The binder covered a largely hydrophobic surface on a DUF2946 domain-containing protein from Betaproteobacteria. That surface ran from a proline-rich N-terminal loop, across several strands and their turns, to the side of a helix. The binder was a helical miniprotein of 68 residues. All structures and effects described here were predicted, and none came from a binding measurement.

Target sequence: MLRWPNVPACYGWLSLDPRGRWRMRGEALSHRGLTDFLNRQYAHDENGNYFVQNGPQRVFVALDYTPWVVHLPAPNRLETQVGETVSELRGAAIDEEGNLLLEIPPGIALLCDRDLPALLPCLRLADGAVADDDALLAAIAQEPGEISALTLVWQGQRVPVRTVRRCEVAQRYGFIASPQEAPPGAAP

Starting binder: MVSNKRLIKLLKEMAKEIIKKNPEFKKYLKENPDEGESFFAWFNAAFPGDEEFLEFFGEIRKDRRRRR

Backbone model:
Amino acid sequence: MLRWPNVPACYGWLSLDPRGRWRMRGEALSHRGLTDFLNRQYAHDENGNYFVQNGPQRVFVALDYTPWVVHLPAPNRLETQVGETVSELRGAAIDEEGNLLLEIPPGIALLCDRDLPALLPCLRLADGAVADDDALLAAIAQEPGEISALTLVWQGQRVPVRTVRRCEVAQRYGFIASPQEAPPGAAP
Amino acid sequence: MVSNKRLIKLLKEMAKEIIKKNPEFKKYLKENPDEGESFFAWFNAAFPGDEEFLEFFGEIRKDRRRRR
């Protein structure tokens, strides 16, 4: 006997906000058991759709921005919203709103806005000086898509900081911010 | 922040919406009780043994389920 070949997917119920909080129908979830489950079952497909695996059902996640959000639970430790330690930086980006994005192995991550002040001293100019406000504004204002004058220095790693536009981040990093239900007749 | 009562309501509404959009899936759940429990995995993760959930689950499955 064949199992249900098209297990119904769920859209429009689950989202991830810019602070890495799970939301159901827009309401922030704080229930530990559920949020632990969501964190453990968070995955993505080859097309860049992110979802939580709820048994046989994929519950697709609408992303307010990026599929990953990182924070600093301690001064020297970066963690994703699912509790995984971030040890490798592959690159960084800054958008026109002043958000810092980190390119990490699982994908593109937004640094939580509450932690940005703690990481600002890690943004450096070519001479090693901490970037001041004028340098940060210059990086934000330059042509999107180009490497800025900033370098992010974290735990002995040095990565360039690219200027990006927020609206282009999903395409640049290959994820789908708003997964869509397929038309009913598309395929069995 | 979502209260426990509100969260149970949201999870039930989500399950009902999926079943409403996929009427053949309700028949599948009735015929495959072990798969049906997996469909409610996050409900069980959030509220293990909750009577309101077990009652709701029984309603969807025609009350074939009696285990907690």
């Amino acid at each position: 006997m064949l199992r249900w070949p098209n297990v119904p997917a769920c859209y429009g119920w689950l989202s991830l906000d810019p602070r890495g909080r799970w939301r159901m129908r827009g309401e922030a979830l704080s229930h530990r058991g559920l949020t632990d489950f969501l964190n453990r079952q968070y995955a993505h497909d080859e097309n860049g759709n992110y979802f939580v695996q709820n048994g046989p059902q994929r519950v697709f996640v609408a992303l307010d921005y990026t599929p990953w959000v990182v924070h600093l639970p301690a001064p020297n430790r970066l963690e994703t919203q699912v509790g995984e330690t971030v040890s490798e930086l592959r690159g960084a980006a800054i958008d026109e709103e002043g958000n810092l994005l980190l390119e990490i192995p699982p994908g593109i991550a937004l640094l939580c806005d509450r932690d940005l002040p703690a990481l600002l001293p890690c943004l450096r100019l070519a001479d090693g000086a901490v970037a001041d406000d004028d340098a940060l504004l210059a990086a934000i204002a330059q042509e999107p898509g180009e490497i800025s004058a900033l370098t992010l220095v974290w735990q002995g790693q040095r990565v360039p900081v690219r200027t990006v536009r927020r609206c282009e981040v999903a395409q640049r990093y290959g994820f789908i911010a708003s997964p869509q239900e397929a038309p009913p007749g598309a395929a069995p | 922040m979502v209260s426990n009562k509100r969260l149970i309501k949201l999870l039930k509404e989500m399950a009902k919406e999926i079943i409403k959009k996929n009427p053949e899936f309700k028949k599948y759940l009735k015929e495959n009780p072990d798969e049906g429990e997996s469909f409610f995995a996050w409900f069980n993760a959030a509220f293990p043994g909750d009577e309101e959930f077990l009652e709701f689950f029984g309603e969807i499955r025609k009350d074939r389920r009696r285990r907690r």

The starting design served as the baseline, and each trial edited the best design found up to that point.

Trial 1 was Tyr28Met/Ser38Gly. Binder Tyr28, in helix 2, had rested on target Arg3 and Trp4, while Ser38, in helix 3, only grazed the target's Asn54–Pro56 turn. With these edits the complex was predicted to hold about as before, and the baseline stayed. Met28 made no lasting contact and Gly38 remained marginal, suggesting that neither original side chain was essential.

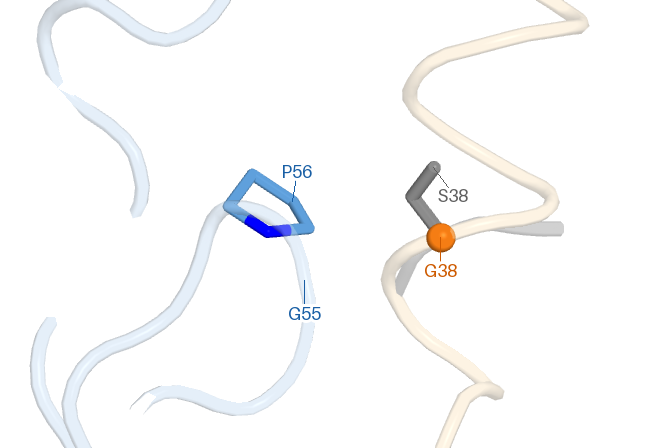
Ser38Gly near target Gly55 and Pro56, with the old side chain gray, the new one orange and target residues blue. The close-ups each come from a single predicted structure, whose polar contacts are dashed; the description keeps to bonds found in a majority of the models.

Trial 2 was Ile18Ser/Ala41Ser. Ile18, in helix 1, had packed against target Pro8 and Cys10. Ala41, in helix 3, had touched target Phe37 and made a backbone hydrogen bond to Asn54. The mutant looked like an improvement in the prediction and became the baseline. Ser18 traded its packing for a hydrogen bond to target Gln57, while Ser41 kept only the Phe37 contact. The new polar pairing may have helped, but the edits were not separated.

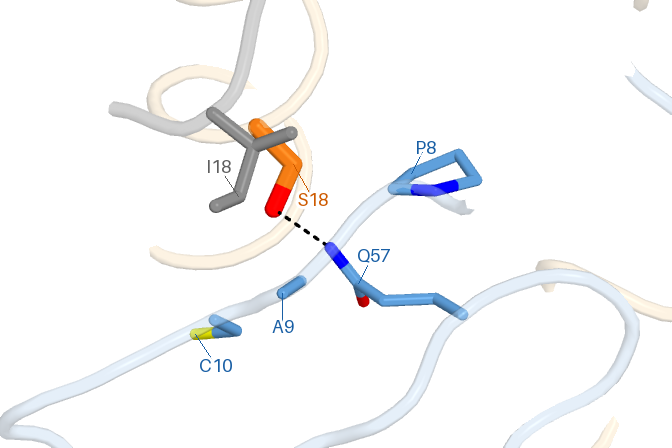
Ile18Ser with target Pro8, Ala9, Cys10 and Gln57.

Trial 3 was Leu11Phe/Trp42Val. Leu11, in helix 1, had touched target Met24. Trp42, in helix 3, had filled a hollow lined by target Leu14, Met24, Leu34, Phe37, Leu38, Asn54 and Val59, with a backbone hydrogen bond to Asn54. The modelled binder held the target less firmly, so the pair was dropped. The pose shifted, Phe11 found no stable partner, and Val42 reached only Phe37. Valine probably underfilled the hollow, though Phe11 may have shared the blame.

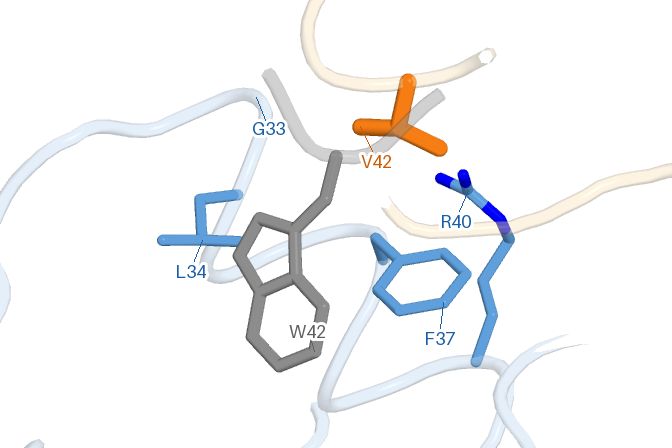
Trp42Val with target Gly33, Leu34, Phe37 and Arg40, the old binder overlaid on the new pose.

Trial 4 was Met1Gly, at the binder's N-terminus, where methionine had lain against target Ala28 and Ser30. Predicted binding was flat against the baseline, which was retained. Gly1 hardly reached either residue, so this exposed packing apparently contributed little.

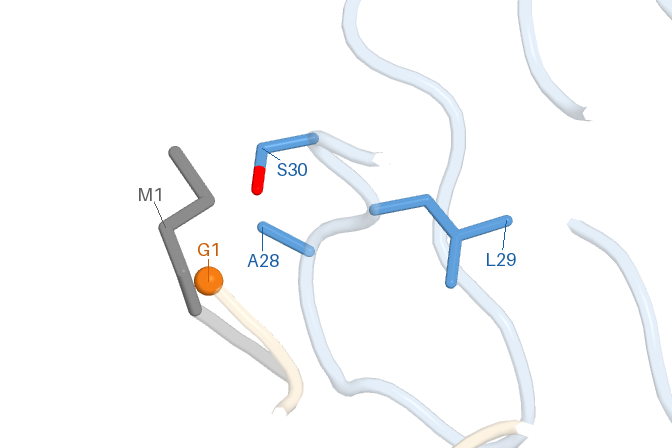
Met1Gly beside target Ala28, Leu29 and Ser30.

Trial 5 was Met1Gly/Arg61Leu, again replacing the methionine on target Ala28 and Ser30, along with a helix 4 arginine that had no persistent target contact. The complex was predicted to be tighter, and both edits entered the baseline. Gly1 only brushed the target, and Leu61 stayed clear. Since Met1Gly alone had been neutral, the gain pointed to Arg61Leu, although the contacts did not explain it.

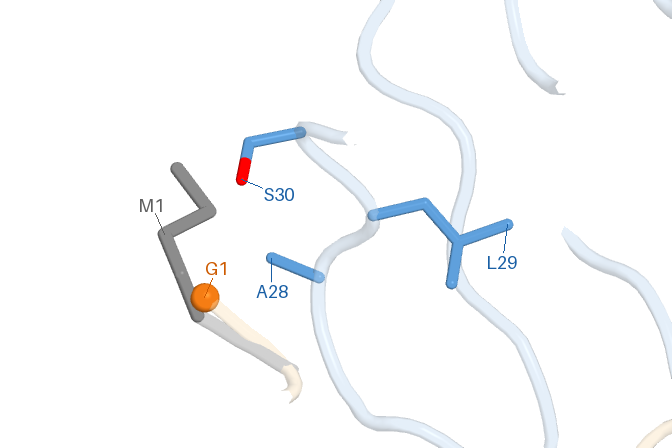
Met1Gly with target Ala28, Leu29 and Ser30.

Trial 6 was Leu10Val, in helix 1, where leucine had packed against target Trp13, Met24 and Arg25. Owing to this edit the modelled complex weakened, and leucine stayed. Val10 kept Trp13 and Met24 but lost Arg25, probably because it was too short to span the patch.

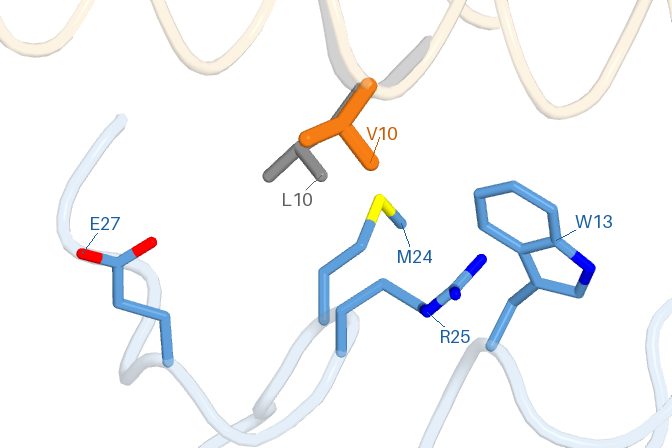
Leu10Val with target Trp13, Met24, Arg25 and Glu27.

Trial 7 was Leu10Trp, replacing the same leucine on target Trp13, Met24 and Arg25. The mutant looked like a wash in the prediction and was not adopted. Trp10 kept those contacts and added target Glu27, but binder Val2 lost its backbone hydrogen bond with target Ala28. The position seemed to need leucine's reach, with no net reward for more bulk.

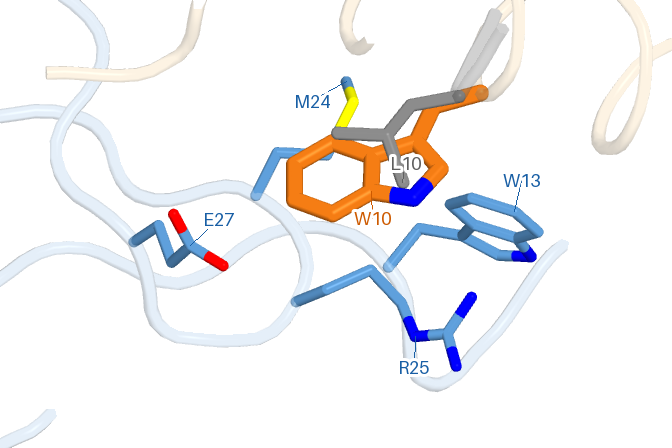
Leu10Trp with target Trp13, Met24, Arg25 and Glu27.

Trial 8 was Leu29Asn/Ser38Thr. Leu29, in helix 2, had skimmed target Pro56, and Ser38 had skimmed the same turn. With these edits the binder was predicted to hold far less firmly, and both were discarded. Asn29 lost touch, Thr38 stayed peripheral, and binder Phe25 left target Pro8. Such small changes hardly explained the drop. Asparagine and threonine both favor helices poorly, so the binder's own structure may have suffered.

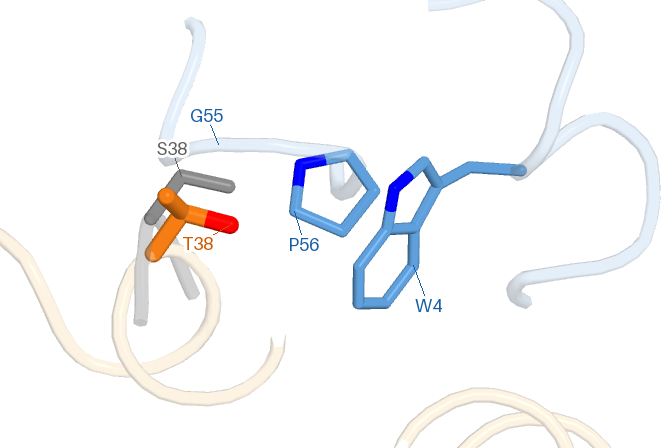
Ser38Thr near target Trp4, Gly55 and Pro56.

Trial 9 was Glu24Leu/Glu35Lys. Glu24, in helix 2, had leaned on target Trp4, and Glu35, in helix 3, had just reached target Pro56. Computed binding fell sharply, leaving the baseline unchanged. Leu24 only grazed target Pro5, Lys35 made no steady contact, and binder Phe25 again left target Pro8. Losing acidic residues near the target's Arg3 may have hurt, though neither was forming a salt bridge to the target in this baseline.

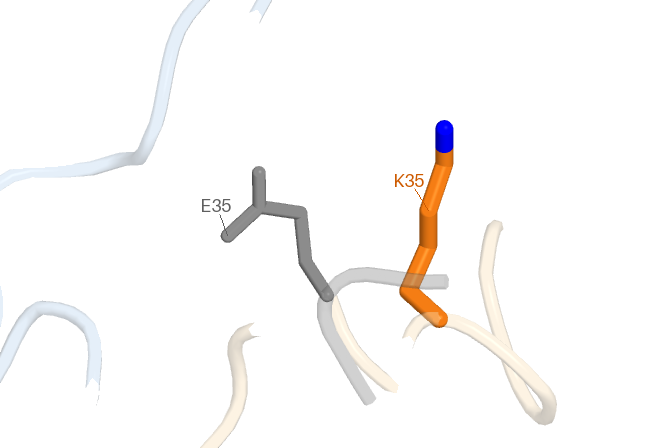
Glu35Lys, the old binder overlaid on the new pose, with no target residue close enough to draw.

Trial 10 was Ser41Thr, where serine had sat against target Phe37. The complex was predicted to be looser, so serine remained. Thr41 still touched Phe37, and binder Tyr28 gained target Pro5. The contacts gave no clear cause, but a branched side chain may have fitted this helical site poorly.

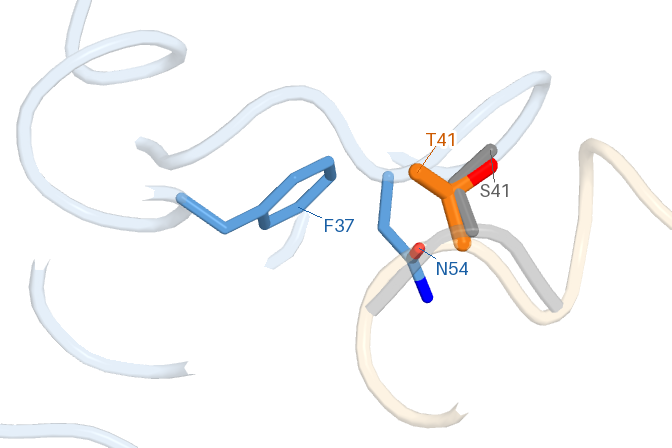
Ser41Thr with target Phe37 and Asn54.

Trial 11 was Phe39Leu/Ala46Glu, both in helix 3. Phe39 had packed against target Pro56 and Gln57. Backbone hydrogen bonds had joined Phe39 to target Asn54 and Ala46 to target His31. Owing to the pair, the modelled complex weakened, and neither edit was kept. The pose shifted, and Leu39 moved onto Phe37 and Asn54, keeping its hydrogen bond. Glu46 touched His31 without one, and binder Leu7 and Leu11 lost target His31 and Met24, respectively. Either edit could have unseated the binder.

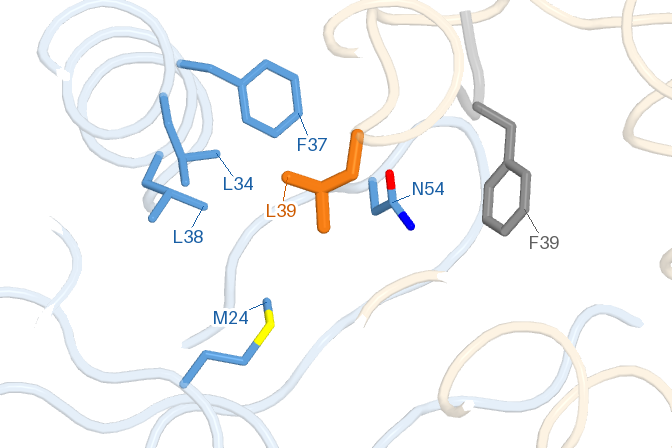
Phe39Leu with target Met24, Leu34, Phe37, Leu38 and Asn54, the old binder overlaid on the new pose.

Trial 12 was Leu7Met/Tyr28Leu. Leu7, in helix 1, had touched target His31 and Leu34, and Tyr28 had touched target Trp4. The mutant looked like a step backward in the prediction and was set aside. Met7 exchanged His31 for target Leu29, while Leu28 stayed on Trp4. Lost His31 packing was a plausible cause, though not an isolated one.

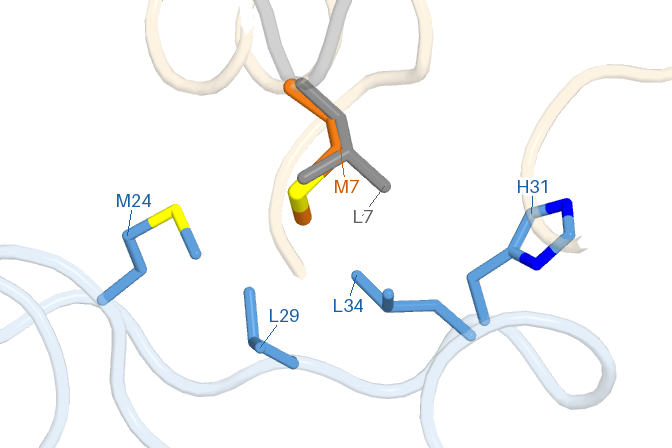
Leu7Met with target Met24, Leu29, His31 and Leu34.

Trial 13 was Ser38His, at the serine bordering the target's Asn54–Pro56 turn. With this edit the modelled binder held about as firmly, and the baseline stood. His38 was just as peripheral, suggesting that the added ring found little to grip.

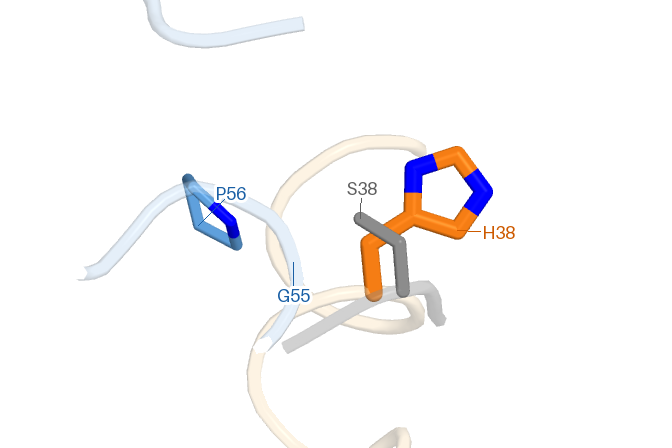
Ser38His near target Gly55 and Pro56.

Trial 14 was Trp42Met. The tryptophan had contacted target Met24, Leu34, Phe37, Leu38, Val52's neighbor on the surface Asn54, and Val59. Predicted binding rose, and the edit joined the baseline. Met42 gave up Met24 and Val59 but kept the rest, including the backbone hydrogen bond to Asn54. Flexible methionine may have fitted more comfortably than a rigid indole, while reaching deeper than valine had.

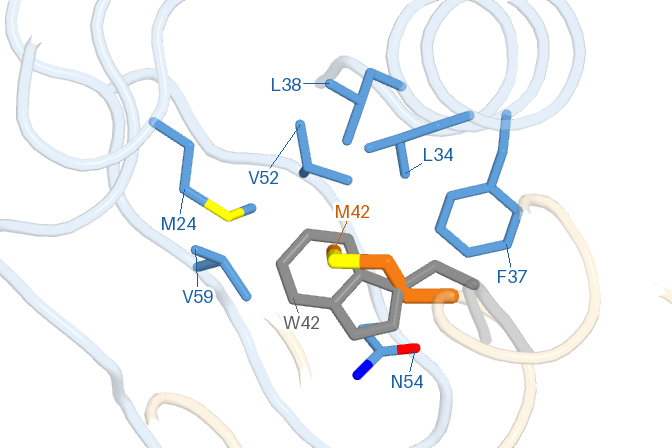
Trp42Met with target Met24, Leu34, Phe37, Leu38, Val52, Asn54 and Val59.

Trial 15 was Glu13Tyr/Ala46Val. Glu13, in helix 1, had lain against target Trp13, and Ala46 had made its backbone hydrogen bond to target His31. The complex was predicted to be far looser, and the pair was rejected. Tyr13 stayed on Trp13, but binder Glu17 lost its packing there. Val46 pressed against target His31 and Leu34 without the hydrogen bond, and binder Met42 lost target Leu38. Crowding at either edited site could have been responsible.

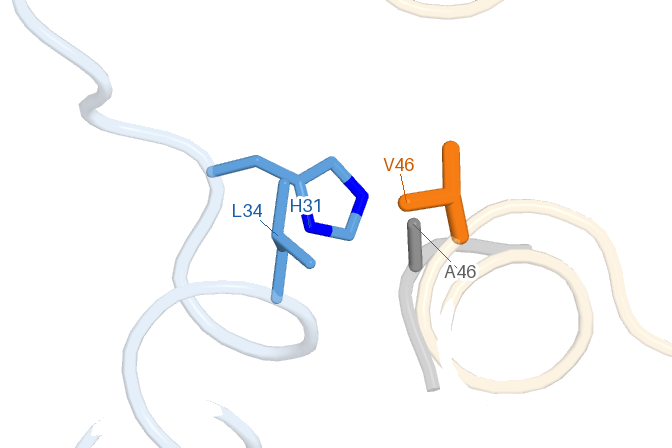
Ala46Val with target His31 and Leu34.

Trial 16 was Ala46Tyr, replacing the same alanine bonded to target His31. Owing to this edit alone, the modelled complex weakened greatly, and alanine stayed. Tyr46 packed against target His31, Gly33 and Leu34, but the hydrogen bond vanished, the pose shifted, and binder Ser41 left target Phe37. Glutamate and valine had also lost that bond, suggesting that larger side chains kept the backbone from approaching His31.

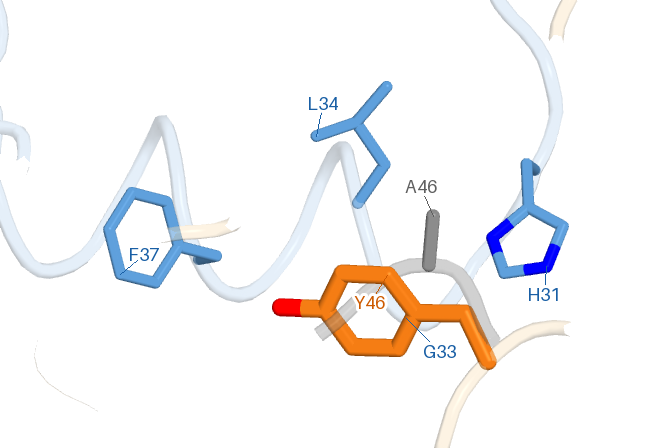
Ala46Tyr with target His31, Gly33, Leu34 and Phe37.

Trial 17 was Phe25Leu, in helix 2, where the ring had touched target Trp4, Pro8 and Pro56. The mutant looked like an improvement in the prediction and became the baseline. Leu25 packed against target Trp4, Pro5 and Val7. Binder Lys21 and Asn22 gained target Pro8, and Asn22 hydrogen-bonded to the backbone of target Asn6, although binder Glu24 and Phe39 lost target Trp4 and Gln57, respectively. The smaller side chain probably let the target's N-terminal loop settle closer.

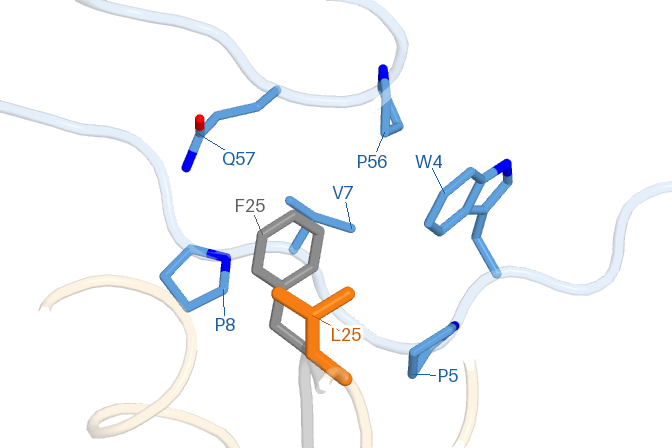
Phe25Leu with target Trp4, Pro5, Val7, Pro8, Pro56 and Gln57.

The best design carried Met1Gly/Ile18Ser/Phe25Leu/Ala41Ser/Trp42Met/Arg61Leu. It was predicted to bind far better than the start, with a confidently modelled interface.

Final binder: GVSNKRLIKLLKEMAKESIKKNPELKKYLKENPDEGESFFSMFNAAFPGDEEFLEFFGEILKDRRRRR

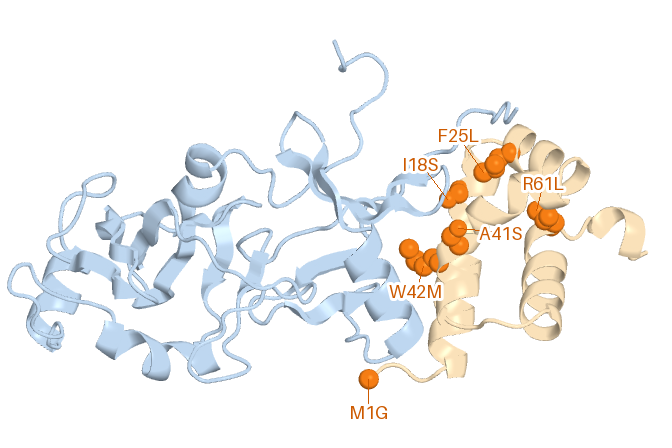
The final complex, target pale blue and binder pale orange, with side chains that differ from the start as orange spheres.

The predictions favored fit over bulk on this target. They preferred methionine at binder position 42, against target Leu34, Phe37 and Leu38, and leucine at 25, against the N-terminal loop. Position 10 needed at least leucine's reach across target Trp13, Met24 and Arg25. Small residues suited helix 3, with serine at 41 beside target Phe37 and alanine at 46 by target His31. Leu7, Leu11 and Phe39 supplied further binder packing, though they were only edited in pairs.

Polar contacts framed this core in the best model. Binder Ser18 bonded to target Gln57, Asn22 to target Asn6, and the helix 3 backbone to target Asn54. Binder Arg6 and Lys21 formed salt bridges with target Glu27 and Glu181, respectively. Positions 1 and 38 offered little, and leucine at 61 seemed to help indirectly. The predictions argued against enlarging Ala46, branching Ser41 or shortening Leu10, and against the pairs Leu11Phe/Trp42Val, Leu29Asn/Ser38Thr and Glu24Leu/Glu35Lys.